# Substitutions in an antibody Fv against a core-binding domain protein

The target is the core-binding (CB) domain-containing protein from Singulisphaera acidiphila.

Target sequence: MAIPILGPEFDMASSTYDPKTGKARVFFRYGGRQCNRTVKVKSARAADALCETIDQTIADLERGRLALPPDANIVTFIVSGGTVVQNTTQAASPEAVTLADLFERYRTDSPPHLEASTRKMQEIHFRRLLEVFPLKSVKAFDKAAAQEYVSRRVKQRYRGKPIQRETIAKELKTLRQAWSWIATRCQDVTPPTFVLERVMNSTRIAERPSGA

Starting Fv, numbered sequentially along each chain: VH: DVQLQESGPSLVKPSQTLSLTCSVTGDSISSRLWSWIRKFPGNRLEYMGFVSYSGLTNYNPSLKSRISITRDTSKNQYYLDLNSVTTEDTATYYCANEDLDYWGQGTLVTVSA VL: DIVLTQSPATLSVTPGNSVSLSCRASQSVDKYLHWYQQKSHESPRLLIKYASQSASGIPSRFSGSGSGTDFTLSINSVETEDFGMYFCQQTQFGPATFGGGTKLEIK

Computed backbone of the complex, before any changes:
């Protein structure tokens, strides 16, 4: 199947229906982007009706009659006619939510009215965490992972001096804060599983430099 | 479904900047991170880094400060800039989604005088 | 960086037979080890994620096992379409790294 290249100026949703599979691929534009989704439908007529729903939903969004929730999957929201905020049939496995994904959600849905200096510090902390664990699953970030983070960070230097344990604790505190915020707003993120004080206490004993 | 396509020059001179574009179509809003990976002659793969929709980045430290991954969300495009290239940067470059289950077709970039 | 050592570098097999490909990590990566297939002139294809979970649409003849440092990709009853390169990748620690690959070729 060749996907038709719809002109950049088309205004209406369209679809291609495959009766063999019972699937339709719908195409539409929103926010200056081309979007598509493959859905199961009973007929070509049902695919056309879905396109009409998409057109109406986009019109309602553009006229302000319908508001896009801050954590919505926009394509899922539009295809559902404004009734489904998240794609429940495509819910990510617990392993698919990474620290990077968590931080991305937090950057877009963070607590309102944070001071600029606080946001700047959180960004520094996110960067440090991602240097160690760029693709690590949130579900796998337990006490042992936090201890490993501390172990790696204490070996680093800042201006010739060891990284202070208090600095490392603040980095992990930022992670727990971002994680807890997102967990209260996203059903596919479970709450944090490690206790910062216990991580810092146990790791401090194990990581004290001997000699040198 | 997501579709990715790399574009850019196939030949770059040493010391110049290699610049590539990844054009993304489909359900791009549901994906939060986009990666660049390269494959050297001899079948060695290297994960280069990612950028998120909001601009969060992470880079392979082997590329130090030579790499920059950026995006233009209005065009649904993601960009790779690799500075000060040498012949050792000759590779096939791929863009991919967060889970690395959708990849572009790849584009061969040769670094040669 | 975590080094992933794949063995053998080349594996010759008659279609219909079963094979195992090895990936050994220089330190534990827990279950954060993934397998890819790359045929000539194609992009890599994710086969197995998190050591043992099949990716969407992957034939059941592919299976993965292992944890920590030793991992195996098994292909039961190899088909002619299976010939090509196989790579492992770890995502436990940054930077994410790939193994050197195993070429699966017809005997």
């Amino acid at each position: 199947m060749a996907i038709p290249i719809l002109g950049p100026e088309f205004d209406m949703a369209s679809s291609t229906y495959d009766p063999k599979t019972g699937k339709a691929r719908v195409f539409f534009r929103y926010g200056g982007r081309q979007c598509n989704r493959t859905v199961k439908v009973k007929s070509a007529r049902a695919a056309d009706a879905l396109c009409e729903t998409i057109d109406q939903t986009i019109a309602d969004l553009e006229r302000g009659r319908l508001a896009l929730p801050p954590d919505a999957n926009i394509v899922t929201f539009i295809v559902s006619g404004g009734t489904v905020v998240q794609n429940t049939t495509q819910a990510a496995s617990p392993e698919a939510v990474t620290l990077a994904d968590l931080f991305e959600r937090y950057r877009t849905d963070s607590p309102p009215h944070l001071e600029a200096s606080t946001r700047k510090m959180q960004e520094i902390h996110f960067r440090r965490l991602l240097e160690v664990f760029p693709l690590k699953s949130v579900k796998a970030f337990d006490k042992a992972a936090a201890q490993e983070y501390v172990s790696r960070r204490v070996k680093q230097r800042y201006r010739g001096k060891p990284i202070q344990r208090e600095t490392i604790a603040k980095e992990l505190k930022t992670l727990r804060q971002a994680w807890s915020w997102i967990a209260t707003r996203c059903q596919d993120v479970t709450p944090p599983t490690f206790v910062l004080e216990r991580v810092m206490n146990s790791t401090r004993i194990a990581e004290r430099p001997s000699g040198a | 479904d997501v579709q990715l396509q790399e574009s850019g020059p196939s030949l770059v001179k040493p010391s110049q900047t290699l610049s590539l574009t990844c054009s993304v179509t489909g359900d791009s809003i549901s994906s939060r991170l986009w990666s660049w990976i390269r494959k050297f002659p001899g079948n060695r793969l290297e994960y280069m880094g990612f950028v998120s929709y909001s601009g969060l980045t992470n880079y392979n430290p082997s590329l130090k400060s030579r790499i920059s991954i950026t995006r233009d969300t209005s065009k649904n495009q993601y960009y790779l800039d690799l500075n000060s290239v040498t012949t050792e940067d000759t590779a096939t470059y791929y863009c991919a989604n967060e889970d690395l289950d959708y990849w572009g077709q790849g584009t061969l970039v040769t670094v040669s005088a | 960086d975590i080094v992933l050592t794949q063995s053998p570098a080349t594996l010759s097999v008659t279609p219909g037979n079963s094979v195992s490909l090895s990936c050994r990590a220089s330190q534990s990566v827990d279950k954060y080890l993934h397998w890819y297939q790359q045929k000539s002139h194609e992009s890599p294809r994710l086969l197995i994620k998190y050591a043992s979970q099949s990716a969407s649409g992957i034939p059941s003849r592919f299976s993965g096992s292992g944890s920590g440092t030793d991992f195996t990709l098994s292909i039961n009853s190899v088909e002619t379409e299976d010939f090509g390169m196989y790579f492992c990748q770890q995502t436990q620690f940054g930077p994410a790294t790939f193994g050197g690959g195993t070429k699966l070729e017809i005997k």

All structures and binding effects here are predictions from computer models, not measurements.

## 1. VH L100M

The VH L100M substitution, in CDR-H3, is predicted to bind better than the starting design. Neither leucine nor methionine holds a steady contact with the target. The pose shifts, bringing VH Leu56 against the target's Phe103 and breaking the hydrogen bond from VH Glu98 to the target's Thr98. Any benefit is probably indirect, since the contacts offer no clear explanation. This variant becomes the running best.

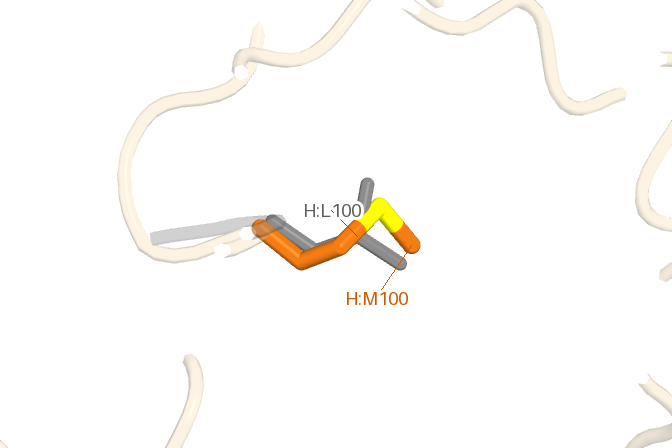
VH L100M, with no target residue near enough to draw; close-ups show the old side chain in gray, the new in orange and target residues in blue. Here and below, any dashes link polar atoms that lie close in one sampled model; only those that persist from model to model count as bonds in the text.

## 2. VH L33Y

With VH L33Y in CDR-H1, the Fv is expected to be a much weaker binder than the running best. VH Leu33 rests against Ala100 on a target helix, whereas the tyrosine variant cannot be placed on the target with confidence. There are thus no new contacts to interpret, but a spot that fits leucine may be unable to take a long, rigid ring. Leucine stays.

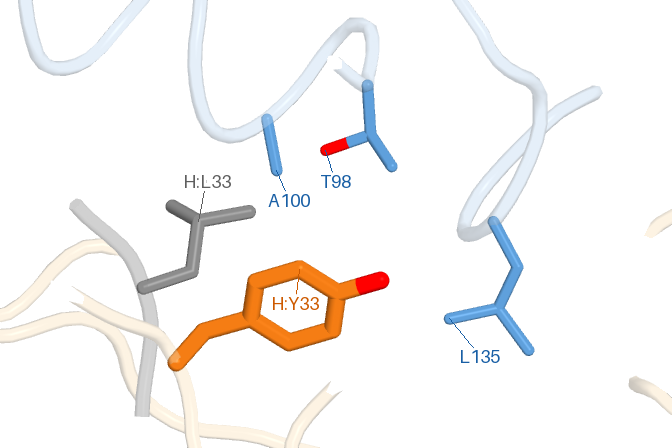
VH L33Y with the target's Thr98, Ala100 and Leu135.

## 3. VL G94L

VL G94L, in CDR-L3, is computed to be strongly unfavorable. VL Gly94 forms a backbone-to-backbone hydrogen bond with the target's Val132, and with leucine no reliable pose emerges. Such a bond requires the two main chains to approach closely, which plausibly leaves little room for a side chain. Glycine is kept.

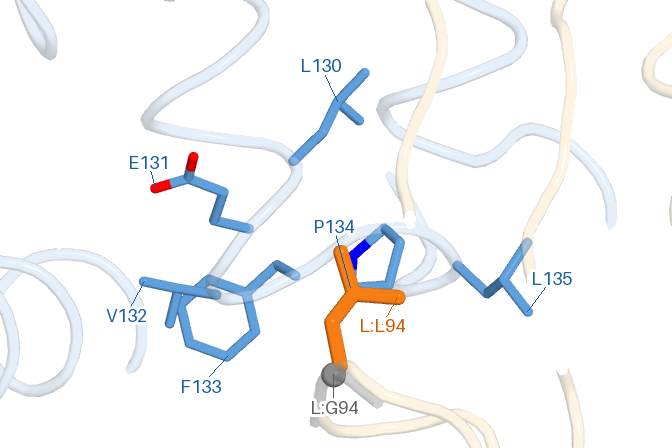
VL G94L laid onto the earlier pose, beside target residues Leu130 through Leu135.

## 4. VH G26N

Predicted binding is essentially unchanged by VH G26N in CDR-H1. The glycine has no lasting contact, and in a shifted pose the asparagine only grazes Lys20 and Thr21 on a target loop. A polar group at the rim probably remains mostly in water and contributes little. The substitution is not adopted.

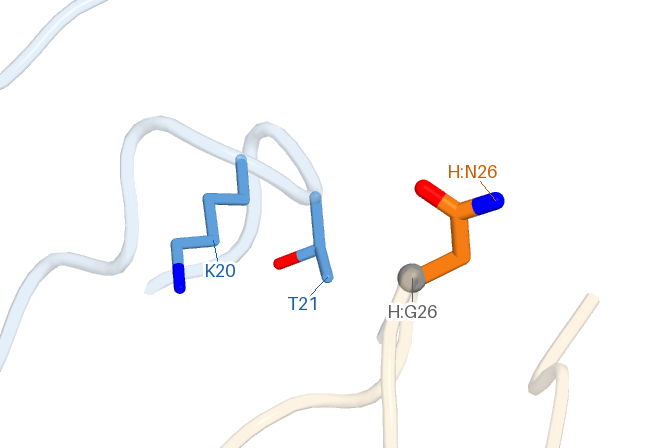
VH G26N near the target's Lys20 and Thr21, with the old binder laid onto the new pose.

## 5. VL A96I

The variant carrying VL A96I in CDR-L3 is expected to be a stronger binder. Alanine only brushes the target's Leu135, while isoleucine packs against both Pro134 and Leu135. Covering more of this nonpolar loop surface is the likely source of the gain.

The accompanying shift in pose has costs: VL Tyr32 leaves the target's Ala140, and VL Tyr50 loses its hydrogen bond to the backbone of the target's Glu95. The added packing apparently outweighs them, and VL Ile96 joins VH Met100 in the running best.

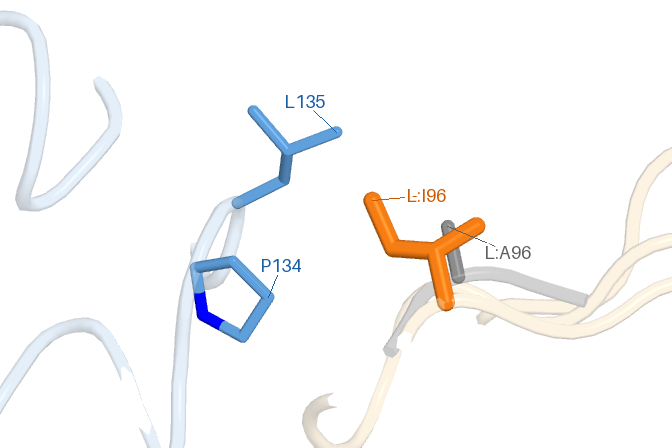
VL A96I with the target's Pro134 and Leu135.

## 6. VL F93W

VL F93W, also in CDR-L3, is predicted to bind worse. The phenylalanine lies against the target's Phe133, Glu148 and Arg152. Tryptophan keeps the first two but exchanges Arg152 for Val132. As the pose adjusts, the target's Arg152 loses its hydrogen bond with VL Gln27 and forms one with the backbone of VL Gly94. The larger ring seems to disturb an arrangement that phenylalanine already fits, so VL Phe93 remains.

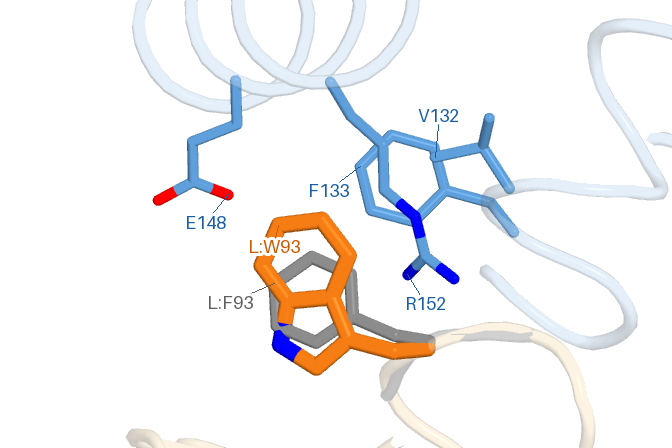
VL F93W among the target's Val132, Phe133, Glu148 and Arg152, with the old binder laid onto the new pose.

## 7. VL I96L

VL I96L is computed to be about neutral. Although the pose moves, leucine covers the same target residues as isoleucine, Pro134 and Leu135. The two side chains have the same size and branch differently, suggesting that nonpolar bulk matters more here than exact shape. The running best keeps isoleucine.

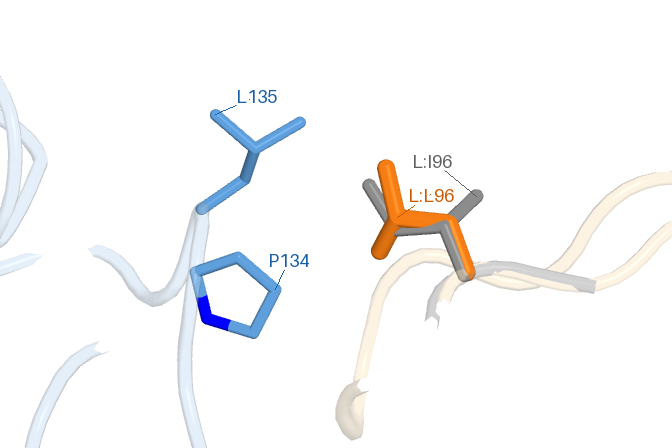
VL I96L against the target's Pro134 and Leu135, with the old binder laid onto the new pose.

## 8. VH L33I

The VH L33I substitution is computed to be unfavorable. Where leucine packs on the target's Ala100, isoleucine makes only glancing contact with Ala100 and Leu135. In the altered pose, VH Arg32 no longer packs on the target's Glu104, VH Leu56 leaves Arg107, and VH Asp99 comes near the similarly charged Glu95.

Isoleucine branches closer to the backbone than leucine and may fill this space less well. Together with the tyrosine result, this suggests that VH position 33 is more selective about shape than VL position 96. Leucine is retained.

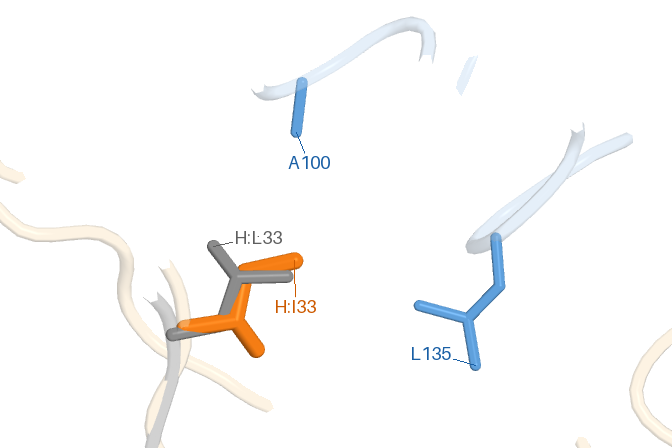
VH L33I beside the target's Ala100 and Leu135, with the old binder laid onto the new pose.

## 9. VH G55S

A weaker binder is expected from VH G55S in CDR-H2. Glycine lies at the edge of contact with the target's Arg107, while the serine makes a backbone hydrogen bond with Arg127. The pose changes, adding packing of VH Tyr53 on the target's Glu104 and VH Leu56 on Ala100, and moving VH Arg32 away from the like charge of Arg105.

However, the target's Glu104 loses its packing with VH Arg32 and its hydrogen bond with the backbone of VH Ser54. Glycine can adopt backbone angles that are costly for other residues, and it may let this loop turn to meet Glu104. It stays in place.

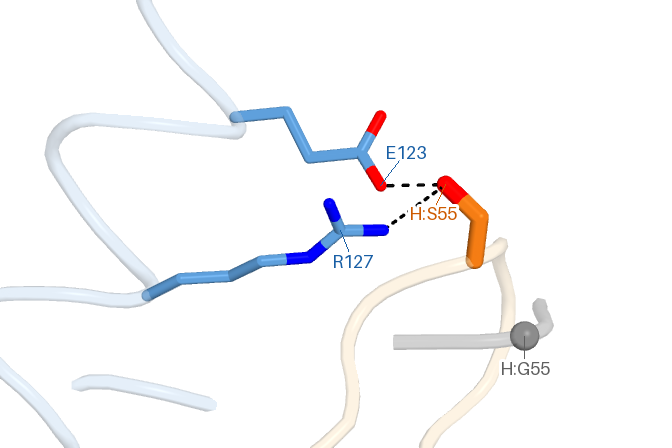
VH G55S near the target's Glu123 and Arg127, with the old binder laid onto the new pose.

## 10. VL G94A

VL G94A is predicted to bind far worse. Alanine preserves glycine's backbone hydrogen bond with the target's Val132 and adds packing on Glu131 and Pro134. But the pose shifts, and the losses appear on the other chain: VH Phe50 leaves the target's Ala100, while Arg107 loses both its packing with VH Leu56 and its hydrogen bond to the VH Ser54 backbone.

Even a methyl group may be enough to tilt the Fv, which would fit the earlier result with leucine. New local contacts can evidently come at the expense of distant ones. VL Gly94 is kept.

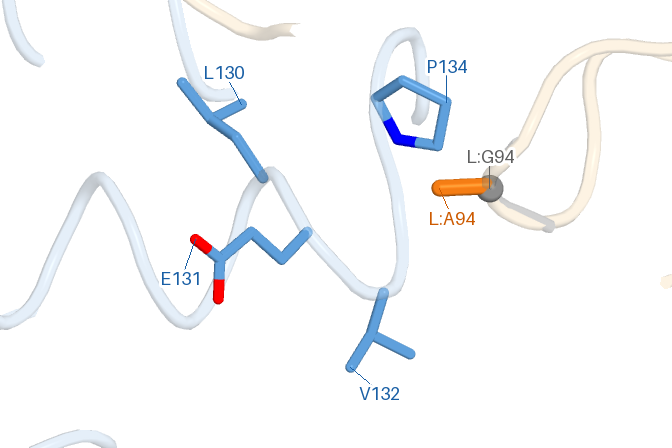
VL G94A with the target's Leu130, Glu131, Val132 and Pro134, the old binder laid onto the new pose.

## 11. VL Y32E

VL Y32E, in CDR-L1, is computed to be favorable. In the running best, the tyrosine simply packs against the target's Lys136. Glutamate packs on Lys136 and Ser137, forms a salt bridge with the lysine, and hydrogen-bonds to both the backbone and side chain of the serine. The shifted pose also sets VH Tyr47 and VH Phe50 against the target's Leu135, and VH Glu98 against Asp101.

This stretch of target loop offers hydrogen-bond donors, so a flexible polar acceptor plausibly suits it better than a bulky ring. VL Glu32 is carried forward.

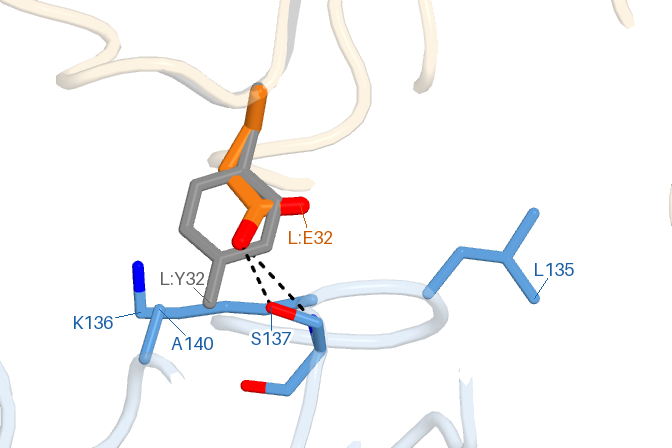
VL Y32E with the target's Leu135, Lys136, Ser137 and Ala140.

## 12. VH D99E

The Fv is predicted to bind about equally well with VH D99E in CDR-H3. Aspartate sits near the target's Glu95, a like charge, whereas glutamate has no persistent contact. With the change in pose, VH Glu98 regains its hydrogen bond to the target's Thr98, but VL Glu32 loses one to Ser137. These effects may roughly cancel, and the running best keeps aspartate.

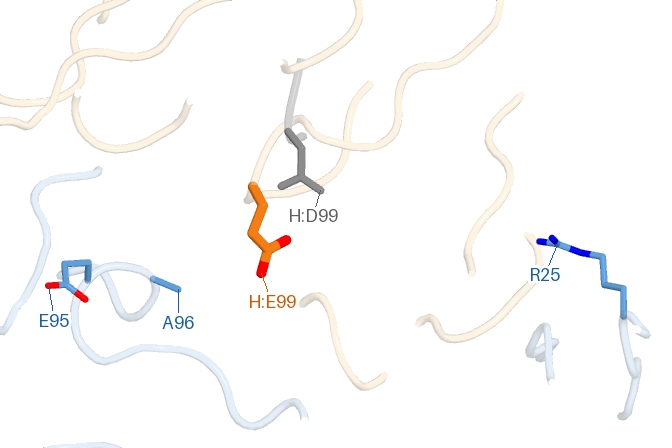
VH D99E with the target's Arg25, Glu95 and Ala96.

## 13. VH S28M

VH S28M, in CDR-H1, makes no appreciable difference to computed binding. Neither residue engages the target steadily, so methionine's extra nonpolar surface presumably has nothing to cover. Serine stays.

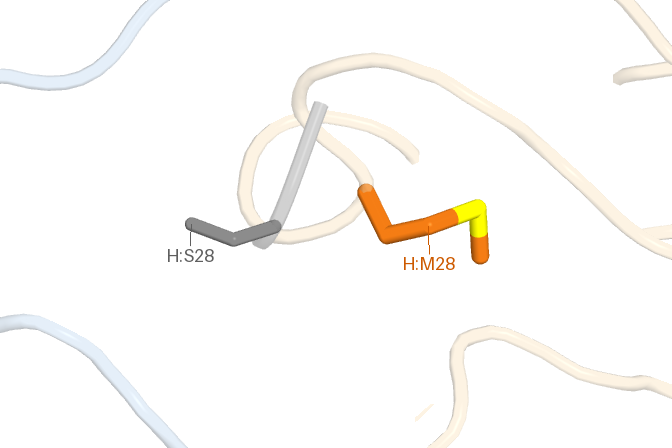
VH S28M, with the old binder laid onto the new pose and no target residue close enough to show.

## 14. VL K49S

The framework substitution VL K49S is expected to leave binding much as it was. Lysine just skims Ser93 in a target loop, and the shorter serine makes no regular contact. Neither the lysine's reach nor its charge appears to matter much here. The running best is unchanged.

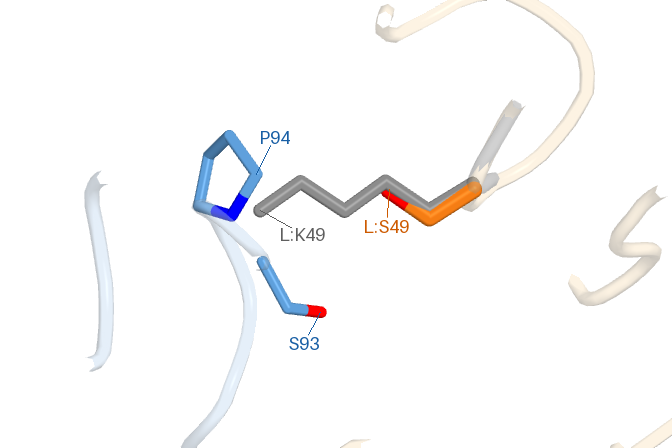
VL K49S near the target's Ser93 and Pro94, with the old binder laid onto the new pose.

## 15. VL E32Q

VL E32Q is predicted to bind about as well as the running best. Of glutamate's contacts with the target's Lys136 and Ser137, glutamine keeps only the hydrogen bond to the Ser137 backbone. The pose shifts, and VL Tyr50 leaves Ser137 to pack on the target's Glu95 and hydrogen-bond to its backbone. VL Gln53 also bonds to Glu95, while VH Asp99 moves away from it.

The salt bridge therefore seems dispensable, perhaps because the contacts around Glu95 compensate. What both residues share is a polar side chain that reaches the Ser137 backbone. Glutamate is retained.

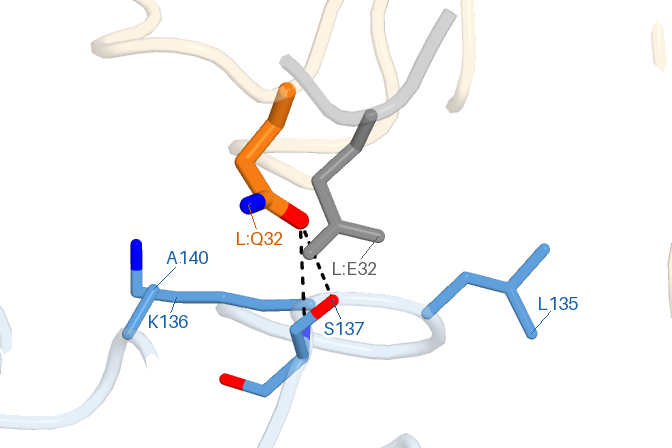
VL E32Q with the target's Leu135, Lys136, Ser137 and Ala140.

## 16. VH Y53D

With VH Y53D in CDR-H2, the design is expected to be a far weaker binder. Both residues make only slight contact with the target's Glu104. In the new pose, VH Phe50 gains the target's Pro134 and VH Leu56 gains Ala100, but packing is lost between VH Arg32 and Arg105, VH Tyr47 and Leu135, and VH Leu56 and Arg107.

The marginal contact at VH position 53 does not explain so large a drop. An added negative charge near Glu104 may be repelled, or the ring may help support the loop. Tyrosine stays.

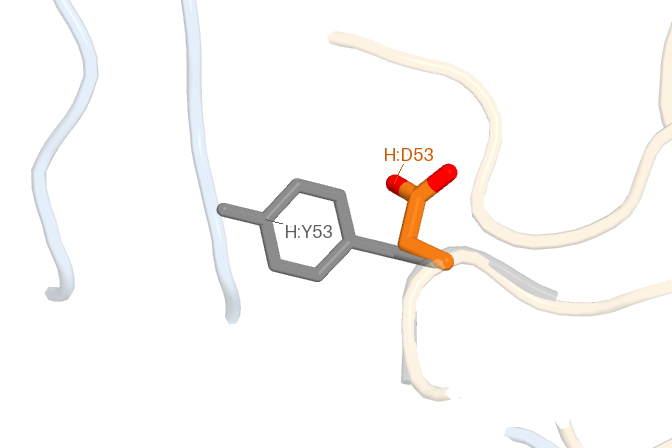
VH Y53D, with the old binder laid onto the new pose and no target residue within drawing range.

## 17. VH Y102F

VH Y102F, in CDR-H3, is computed to be neither favorable nor unfavorable. Neither ring stays in contact with the target, so the hydroxyl group probably has no role at the interface. The substitution is not taken up.

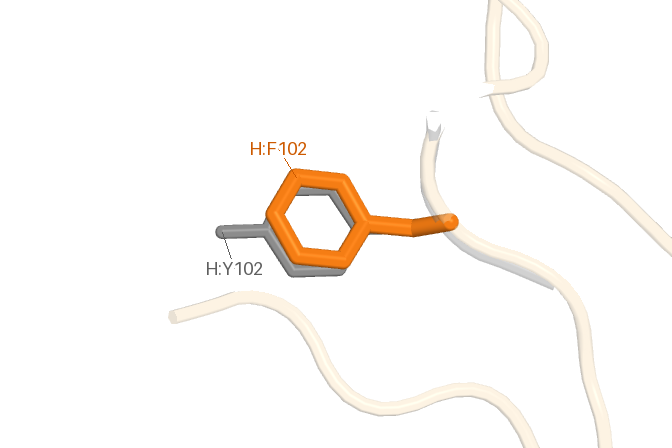
VH Y102F, with the old binder laid onto the new pose and no target residue near enough to draw.

## The final design and what the target favors

The best design overall combines VH L100M, VL A96I and VL Y32E. It is predicted to bind far better than the starting Fv, and its interface is modelled with confidence.

Final sequences: VH: DVQLQESGPSLVKPSQTLSLTCSVTGDSISSRLWSWIRKFPGNRLEYMGFVSYSGLTNYNPSLKSRISITRDTSKNQYYLDLNSVTTEDTATYYCANEDMDYWGQGTLVTVSA VL: DIVLTQSPATLSVTPGNSVSLSCRASQSVDKELHWYQQKSHESPRLLIKYASQSASGIPSRFSGSGSGTDFTLSINSVETEDFGMYFCQQTQFGPITFGGGTKLEIK

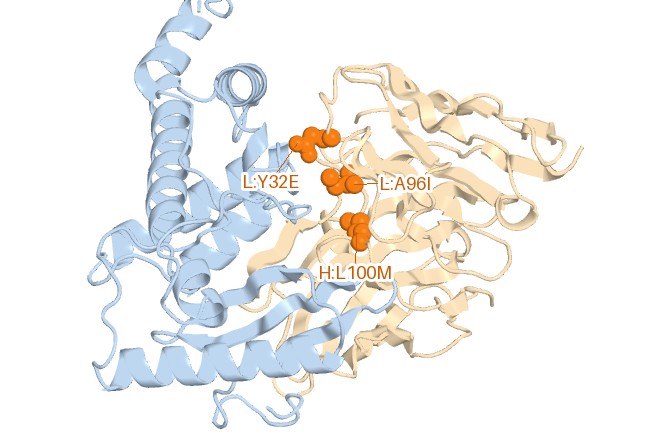
The final complex, with the target in pale blue, the binder in pale orange and side chains that differ from the start as orange spheres.

The predictions favor a binder that holds two neighboring parts of the target together. The first runs from Val132 to Ser137. Its Pro134 and Leu135 favor nonpolar cover, with isoleucine or leucine at VL 96, alongside VH Tyr47 and VH Phe50. Its Lys136 and Ser137 favor a polar partner at VL 32, either glutamate or glutamine. Glycine is preferred at VL 94, where the backbone meets the target's Val132, and phenylalanine at VL 93, against Phe133, Glu148 and Arg152.

The second is the target helix from Ala100 to Arg107. Here the predictions favor leucine at VH 33 against Ala100, with tyrosine at VH 53 and glycine at VH 55. VH Arg32 forms a salt bridge with the target's Asp101, VH Ser52 and VH Ser54 hydrogen-bond to Glu104, and VH Ser54 and VH Leu56 engage Arg107, although these binder residues were never varied. Methionine is favored over leucine at VH 100 despite having no steady contact.

The predictions argue against adding a side chain at VL 94 or VH 55, enlarging the ring at VL 93, changing the shape of VH Leu33, or placing aspartate at VH 53. The substitutions tried at VH 26, 28, 99 and 102 and VL 49 are expected to matter little.